The target is an addiction module antidote protein: MTTKTTLFDAADYLDTPERQVAYITAALKSGDADFVRDALGLVARARGMADIAKKAGLNRESLYKALGETGNPEFGTVMRIVNALGLTLSARQAPSGPAPKRRRTA

The starting antibody Fv, with heavy (HC) and light (LC) chains each numbered sequentially: VH: EVQLVQSGAEVKKPGSSVKVSCKASGYTFTGYLYSWVRQAPGQGLEWMGVIKPSTGATNYAQKFQGRVTITADESTSTAYMELSSLRSEDTAVYYCARLNPKYFLLLDYWGQGTLVTVSS VL: NFMLTQPHSVSESPGKTVTISCTRSSGSIESSFVQWYQQRPGSAPTTVIYENSKRPSGVPDRFSGSIDSSSNSASLTISGLKTEDEADYYCQSIDLSLEIVVFGGGTKLTVL

This is the structural model for those sequences.
């Protein structure tokens, strides 16, 4: 069984800033920190890990570890990555939506 | 002109296997993924699995795991779906469809469908 | 993995507007794009909406798609209904983590 390649390489379809922003926005709306970390990682890979690490003031290994499956980056590191991606964060009122909190996000 | 042309209708007995082909033309075959989707009479679309021909990677819906095999032959630009241990409820139209990675895996072109009838 | 739930059937008169819902059972509807397909009897499906709200060339602008995060759903809206719009409609999304394609159950649109 091959394990080396993914079928749905997110970098192939996160190839525009519009799609990248939409994906990160969905992750943020989910309230799931692991999803947010993973989304930032996929977008960073789509844009080039070396370039994003340089803009964030990190070496490439540190960026890879921070956004890896088990990474738990400090918020300061997260904000440097967000800024390196050319993004800003804003807040708005959460809607009175589906009863469960954030547990339905994947 | 993008085309996906499937093999013709088949009549099979329970317990046998069927292999349906899907020949692509008009574009670079390995730039896309290929899904197989079936539709029983009067029923909805049911996804069976997908292949990425450039790497050979596959994934199957849990319902078909162990009975379905999806393959591709780059030299003939053809995808295949083989379903084994056929039962009467496998009677359906079987579609191949191209998954376009540029459009967030849209199934942008579909074959004409292949009717597989399973009866004694 | 998640399911996409559609009403089994909808009907409306020519010239009117219909909305077909597609509700995601778990995870956010926004975590992947929603596509919409039209299928006429005896034919393969064809795309009417992709990436939540975009129309392929040749699809009239009376077809529109939208996402509602509060209900965790997507909608296909067809205004100015014509008799040729009578078809089955399927929503579809992707589970990126499990690498599977998910279809809604389909909705039969009758134009009376």
């Amino acid at each position: 069984m091959t394990t080396k390649t993914t079928l749905f390489d997110a970098a192939d379809y996160l190839d525009t800033p519009e799609r990248q922003v939409a994906y990160i926005t969905a992750a943020l709306k989910s309230g799931d920190a692991d999803f947010v970390r993973d989304a930032l990682g996929l977008v960073a890979r789509a844009r080039g890990m070396a370039d994003i690490a340089k803009k964030a003031g990190l070496n490439r290994e540190s960026l890879y570890k921070a956004l890896g499956e088990t990474g738990n980056p400090e918020f300061g590191t997260v904000m440097r990555i967000v800024n390196a991606l050319g993004l800003t964060l804003s807040a708005r009122q959460a809607p009175s939506g589906p009863a469960p909190k954030r547990r339905r996000t994947a | 002109e993008v085309q996906l042309v499937q093999s013709g209708a088949e009549v099979k007995k329970p317990g046998s296997s069927v292999k349906v082909s899907c020949k692509a033309s008009g574009y670079t075959f390995t730039g896309y993924l290929y899904s197989w989707v079936r539709q029983a009479p009067g029923q909805g679309l049911e996804w069976m699995g997908v292949i990425k021909p450039s790497t050979g990677a596959t994934n199957y819906a849990q319902k078909f795991q162990g009975r379905v095999t999806i393959t591709a032959d780059e030299s003939t630009s053809t995808a295949y779906m083989e379903l084994s241990s056929l039962r009467s409820e496998d009677t359906a139209v079987y579609y191949c469809a191209r998954l376009n990675p540029k459009y967030f895996l849209l199934l942008d072109y579909w074959g004409q469908g292949t009717l597989v009838t399973v009866s004694s | 993995n998640f399911m996409l739930t559609q009403p089994h059937s909808v009907s409306e008169s020519p010239g009117k507007t219909v909305t077909i819902s597609c509700t995601r059972s778990s995870g956010s509807i926004e975590s992947s794009f929603v596509q919409w397909y039209q299928q006429r009897p005896g034919s393969a499906p064809t795309t009417v909406i992709y990436e939540n709200s975009k129309r392929p060339s040749g699809v009239p602008d009376r077809f529109s798609g939208s996402i509602d995060s509060s209900s965790n759903s997507a909608s296909l809206t067809i205004s100015g209904l014509k008799t040729e719009d009578e078809a089955d409609y399927y929503c579809q999304s992707i589970d990126l983590s499990l690498e599977i394609v998910v279809f809604g159950g389909g909705t039969k649109l009758t134009v009376l």

However plausible, the structures and binding effects described here are computed predictions, not measurements.

## Round 1: LC E99Y

Q: Is the LC E99Y variant predicted to bind the target worse than the starting design?

A: Yes, worse. Neither glutamate nor tyrosine at this CDR-L3 position yields a reliable pose, so contacts cannot say why. The starting design remains the template, the best so far, against which each variant is compared.

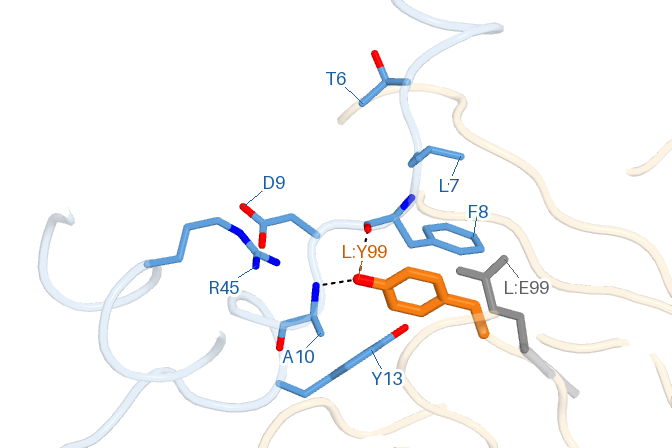
LC E99Y near target T6, L7 and F8, with the old side chain gray, the new one orange and target residues blue. These views use one predicted model apiece and draw its polar contacts as dashes; the description keeps to bonds found in a majority of the models.

## Round 2: HC T58V

Q: How would you categorise HC T58V: predicted to enhance affinity, reduce it or leave it alone?

A: Affinity-neutral, as modelled. The template has no trustworthy pose, and valine, which trades a hydroxyl for a methyl in CDR-H2, only grazes target L7. Threonine stays.

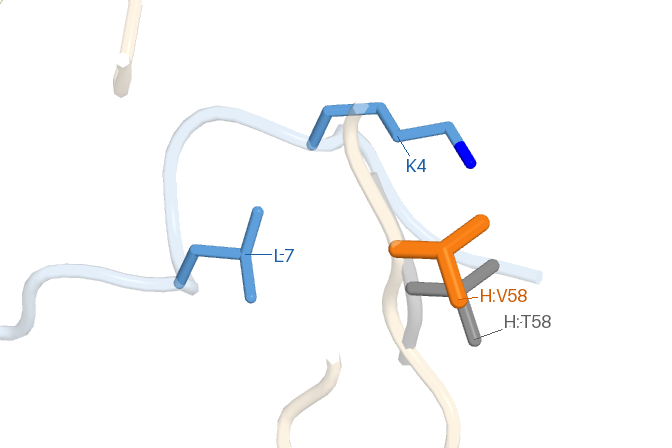
HC T58V near target K4 and L7.

## Round 3: HC K52L

Q: Can you tell me how predicted binding shifts, if at all, with HC K52L?

A: It shifts downward. CDR-H2 loses a positive charge, but neither complex is placed with confidence, so the cause is unclear. Lysine stays.

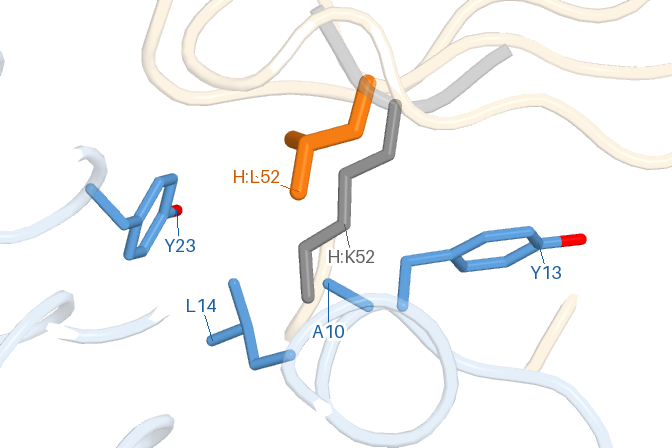
HC K52L near target A10, Y13, L14 and Y23, with the old binder laid onto the new pose.

## Round 4: HC Y103N

Q: Will HC Y103N let the binder engage the target more strongly?

A: No, about as strongly, by prediction. A small amide replaces an aromatic ring in CDR-H3, and the pose is uncertain with either. The template is unchanged.

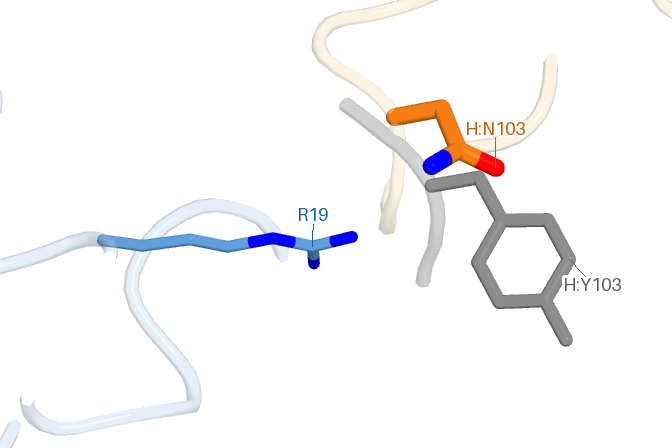
HC Y103N near target R19.

## Round 5: LC F33Y

Q: Is the LC F33Y variant expected to bind worse?

A: No, better. With a hydroxyl added in CDR-L1, the model settles on a pose. The tyrosine only brushes target R19, so direct contact explains little of the gain. This variant becomes the template.

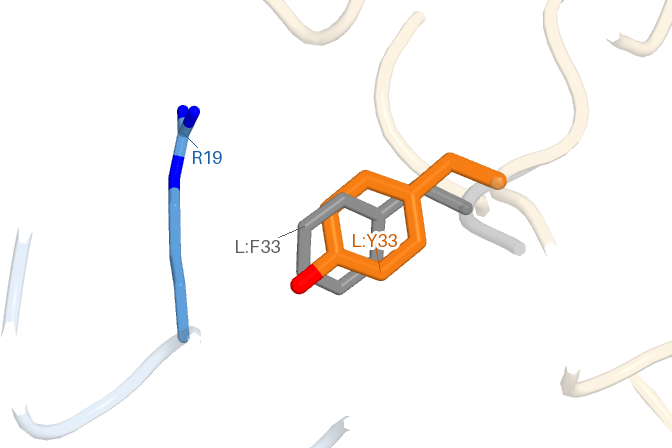
LC F33Y near target R19.

## Round 6: LC S31R

Q: Is LC S31R modelled as affinity-enhancing, affinity-reducing or affinity-neutral?

A: Strongly enhancing. Serine in CDR-L1 makes a backbone hydrogen bond to target Y23 and rests against target F35. Arginine keeps both and adds a salt bridge to target D38. Reaching that carboxylate with a long, positive side chain probably explains the gain, and the mutation is carried forward.

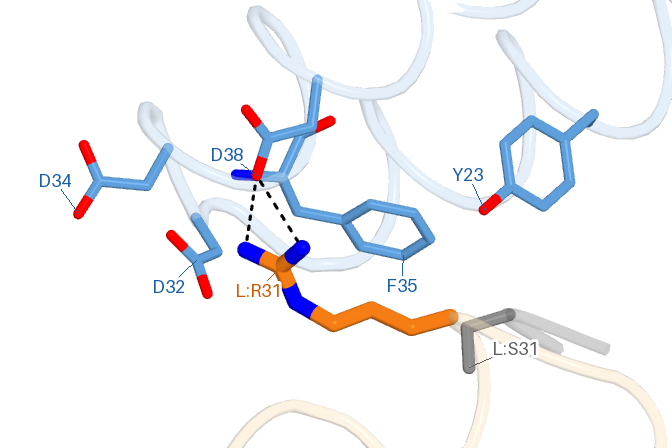
LC S31R near target Y23, F35 and D38.

## Round 7: LC E99P

Q: How does computed binding shift, if at all, with LC E99P?

A: Sharply downward. In the template, this glutamate lies against target T6, L7 and F8 and hydrogen-bonds to the backbone of the latter two. With proline, no reliable pose remains. Its ring lacks a polar group and restricts the loop, either of which could matter. Glutamate stays.

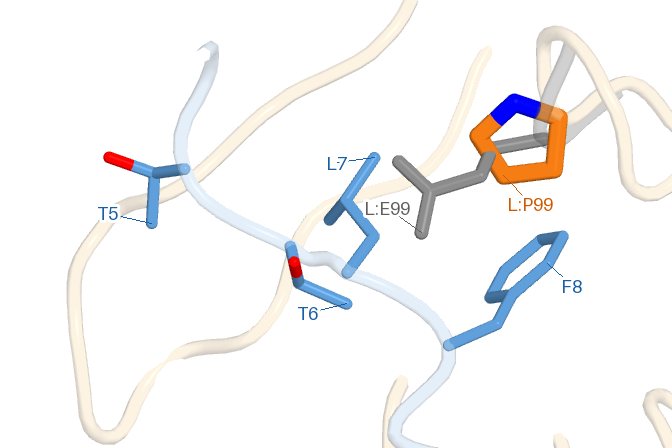
LC E99P near target T6, L7 and F8, with the variant laid onto the earlier design's pose.

## Round 8: HC F104R/LC E30M

Q: Should we expect HC F104R/LC E30M to engage the target more strongly?

A: Yes, more strongly. In CDR-H3, phenylalanine contacts only target Y13. Arginine keeps that contact, hydrogen-bonds to the target's D12 backbone and forms a salt bridge with D15, although it also presses against the like-charged R19. In CDR-L1, methionine retains glutamate's contact with target F35 and adds A26, a nonpolar pairing.

Elsewhere, HC L105 and LC Y33 gain contacts with target Y13, while HC K52 loses a hydrogen bond to target L7 and HC A57 leaves target T5. Both mutations join the template, and neither can take the credit alone.

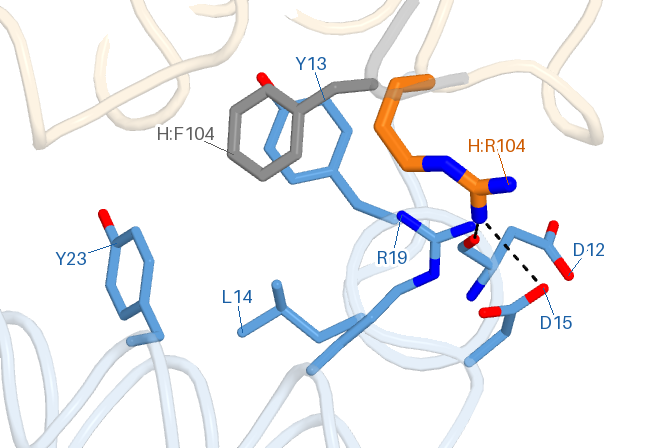
HC F104R near target D12, Y13, D15 and R19.

## Round 9: HC V50L/R104T

Q: Is HC V50L/R104T going to bind worse?

A: Yes, far worse in the prediction. Leucine in CDR-H2 adds target F8 to valine's contact with L7, but the short threonine holds none of arginine's partners. HC Y103 gains target R19, while HC P101, LC Y33 and LC L96 each lose a contact. Losing arginine is a plausible cause, though the mutations are not separated. Neither is kept.

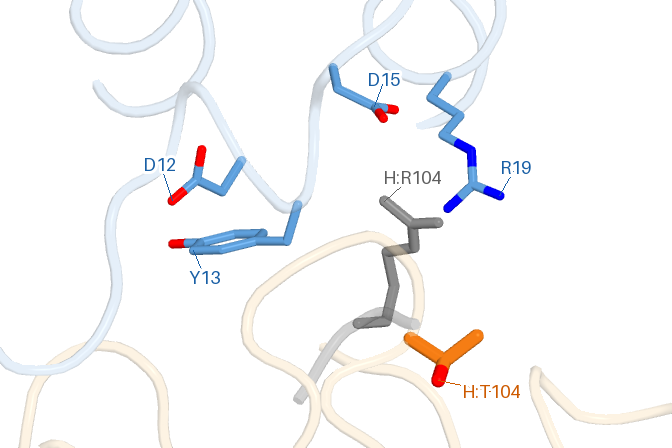
HC R104T near target D12, Y13, D15 and R19.

## Round 10: HC R104F/LC Y33F

Q: Which prediction fits HC R104F/LC Y33F: affinity-enhancing, affinity-reducing or affinity-neutral?

A: Severely reducing. HC F104 sits against target Y13 and L14 but forfeits the bonds to D12 and D15. LC F33 loses tyrosine's hydrogen bonds to target Y13 and R19. HC K102 picks up target D15 and R19, apparently too little to replace that polar network. The template stands.

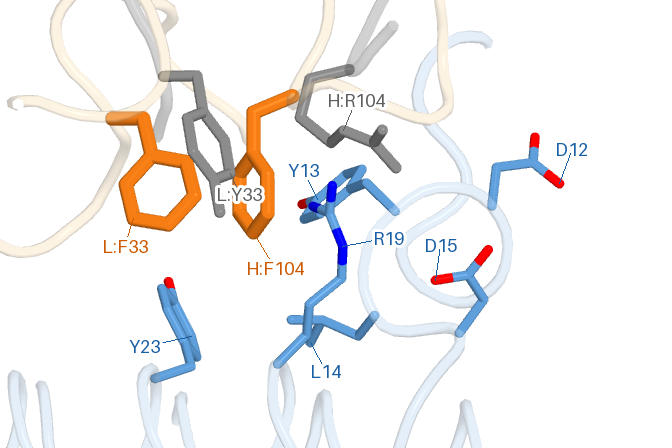
HC R104F/LC Y33F near target D12, Y13, D15 and R19.

## Round 11: LC L96I

Q: Could you say how LC L96I shifts predicted binding?

A: It doesn't shift appreciably. Leucine in CDR-L3 touches target F8, Y13 and L42. Isoleucine keeps the last two, suggesting that this particular F8 contact is dispensable. Leucine stays.

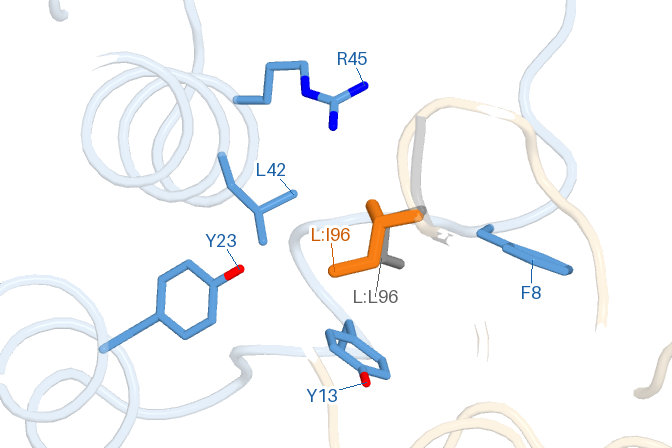
LC L96I near target F8, Y13 and L42.

## Round 12: LC L96F

Q: Will LC L96F give stronger engagement in the model?

A: No, about the same. The ring keeps leucine's partners and reaches target D9 and A10, while HC A57 regains target T5. The site seems to accept several hydrophobic shapes without rewarding extra contact. The template is unchanged.

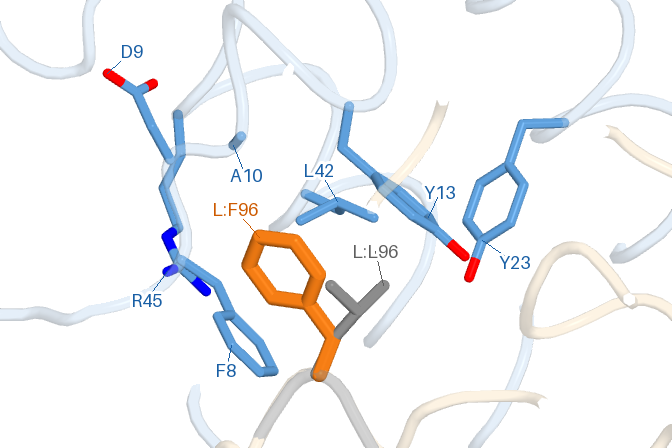
LC L96F near target F8, D9, A10, Y13 and L42.

## Round 13: HC L105G

Q: Is HC L105G predicted to bind worse?

A: Yes, much worse. Leucine in CDR-H3 nestles against target F8 and Y13, whereas glycine makes no lasting contact. HC L33 also loses target F8, and HC R104 gives up its bonds to target D12 and D15 while gaining Y23. Leucine probably both covers the aromatic rings and steadies the loop, and it stays.

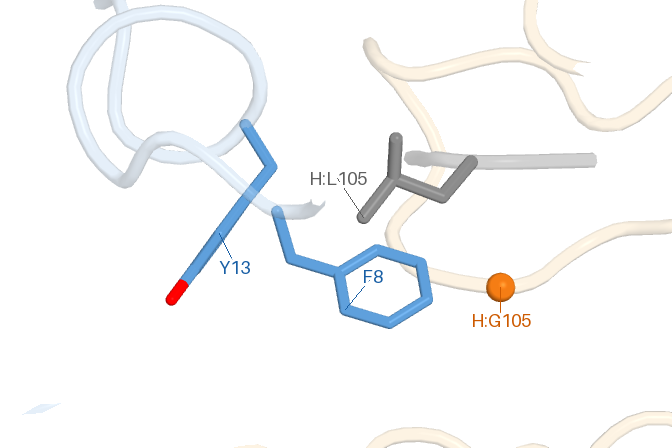
HC L105G near target F8 and Y13.

## Round 14: HC R104Y/LC E99D

Q: How would you categorise the predicted effect of HC R104Y/LC E99D?

A: Affinity-reducing, by a wide margin. Of arginine's partners, tyrosine keeps only target Y13. Aspartate still touches target L7 and F8 but loses the hydrogen bonds to their backbone, perhaps because it is shorter than glutamate. Among other shifts, LC Y33 lets go of target Y13. Either mutation could be responsible, and neither is kept.

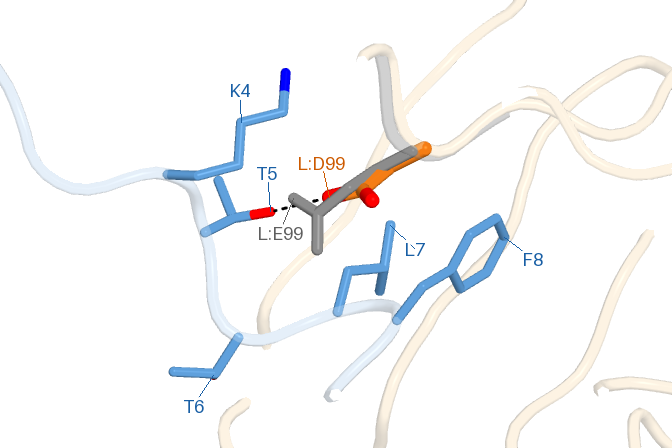
LC E99D near target T6, L7 and F8.

## Round 15: LC I100T

Q: Which way, if any, does modelled binding move with LC I100T?

A: It hardly moves. Both side chains in CDR-L3 merely skim target F8, which may be why a polar one is tolerated. LC L96 loses its contact with that ring at no evident cost. Isoleucine stays.

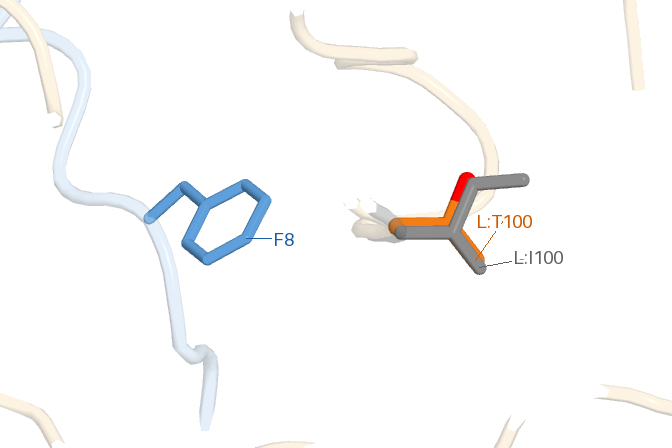
LC I100T near target F8.

## Round 16: HC V50F

Q: Is HC V50F expected to hold the target more strongly?

A: No, less strongly. Valine touches target L7. Phenylalanine also reaches target F8, which LC L96 releases, as in round 9. That loss is harmless in rounds 11 and 15, so contacts alone don't explain the result, though the larger side chain may crowd the site. Valine stays.

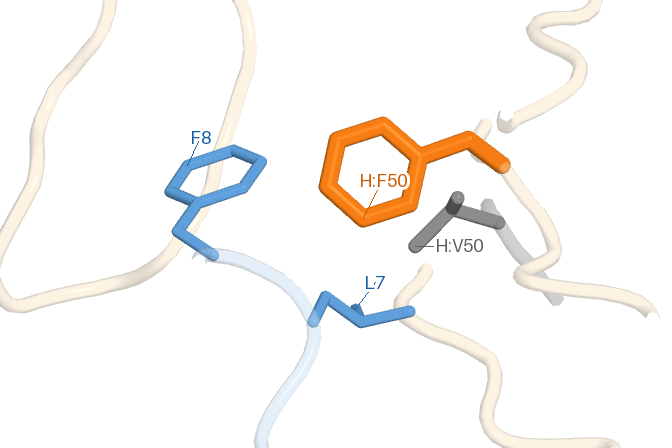
HC V50F near target L7 and F8.

## What the target wants

The best design comes from round 8 and carries HC F104R with LC E30M/S31R/F33Y. It is predicted to bind far better than the start, with a confidently modelled interface.

Its sequence is: VH: EVQLVQSGAEVKKPGSSVKVSCKASGYTFTGYLYSWVRQAPGQGLEWMGVIKPSTGATNYAQKFQGRVTITADESTSTAYMELSSLRSEDTAVYYCARLNPKYRLLLDYWGQGTLVTVSS VL: NFMLTQPHSVSESPGKTVTISCTRSSGSIMRSYVQWYQQRPGSAPTTVIYENSKRPSGVPDRFSGSIDSSSNSASLTISGLKTEDEADYYCQSIDLSLEIVVFGGGTKLTVL

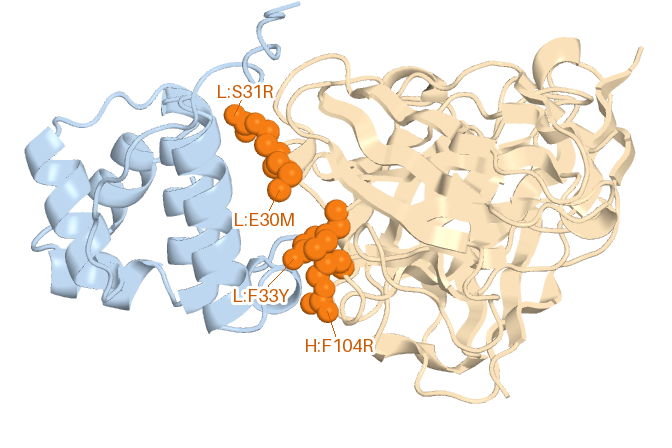
The final complex, with the target pale blue, the binder pale orange and side chains that differ from the start as orange spheres.

The predictions favor long, positive side chains facing the target's aspartates: LC R31 at D38 and HC R104 at D15, although the latter is only tested alongside other mutations. They also favor tyrosine at LC 33, bonding to target Y13 and R19, and glutamate at LC 99, reaching the backbone of target L7 and F8.

Among these polar anchors, they favor hydrophobic cover, notably HC L105 over target F8 and Y13. LC M30 suits target A26 and F35, though its own contribution is unknown, and LC 96 accepts leucine, isoleucine or phenylalanine.

They argue against glycine at HC 105, extra bulk at HC 50, leucine at HC 52 and replacing the polar anchors. In these models, simply touching more of the target does not ensure a better design.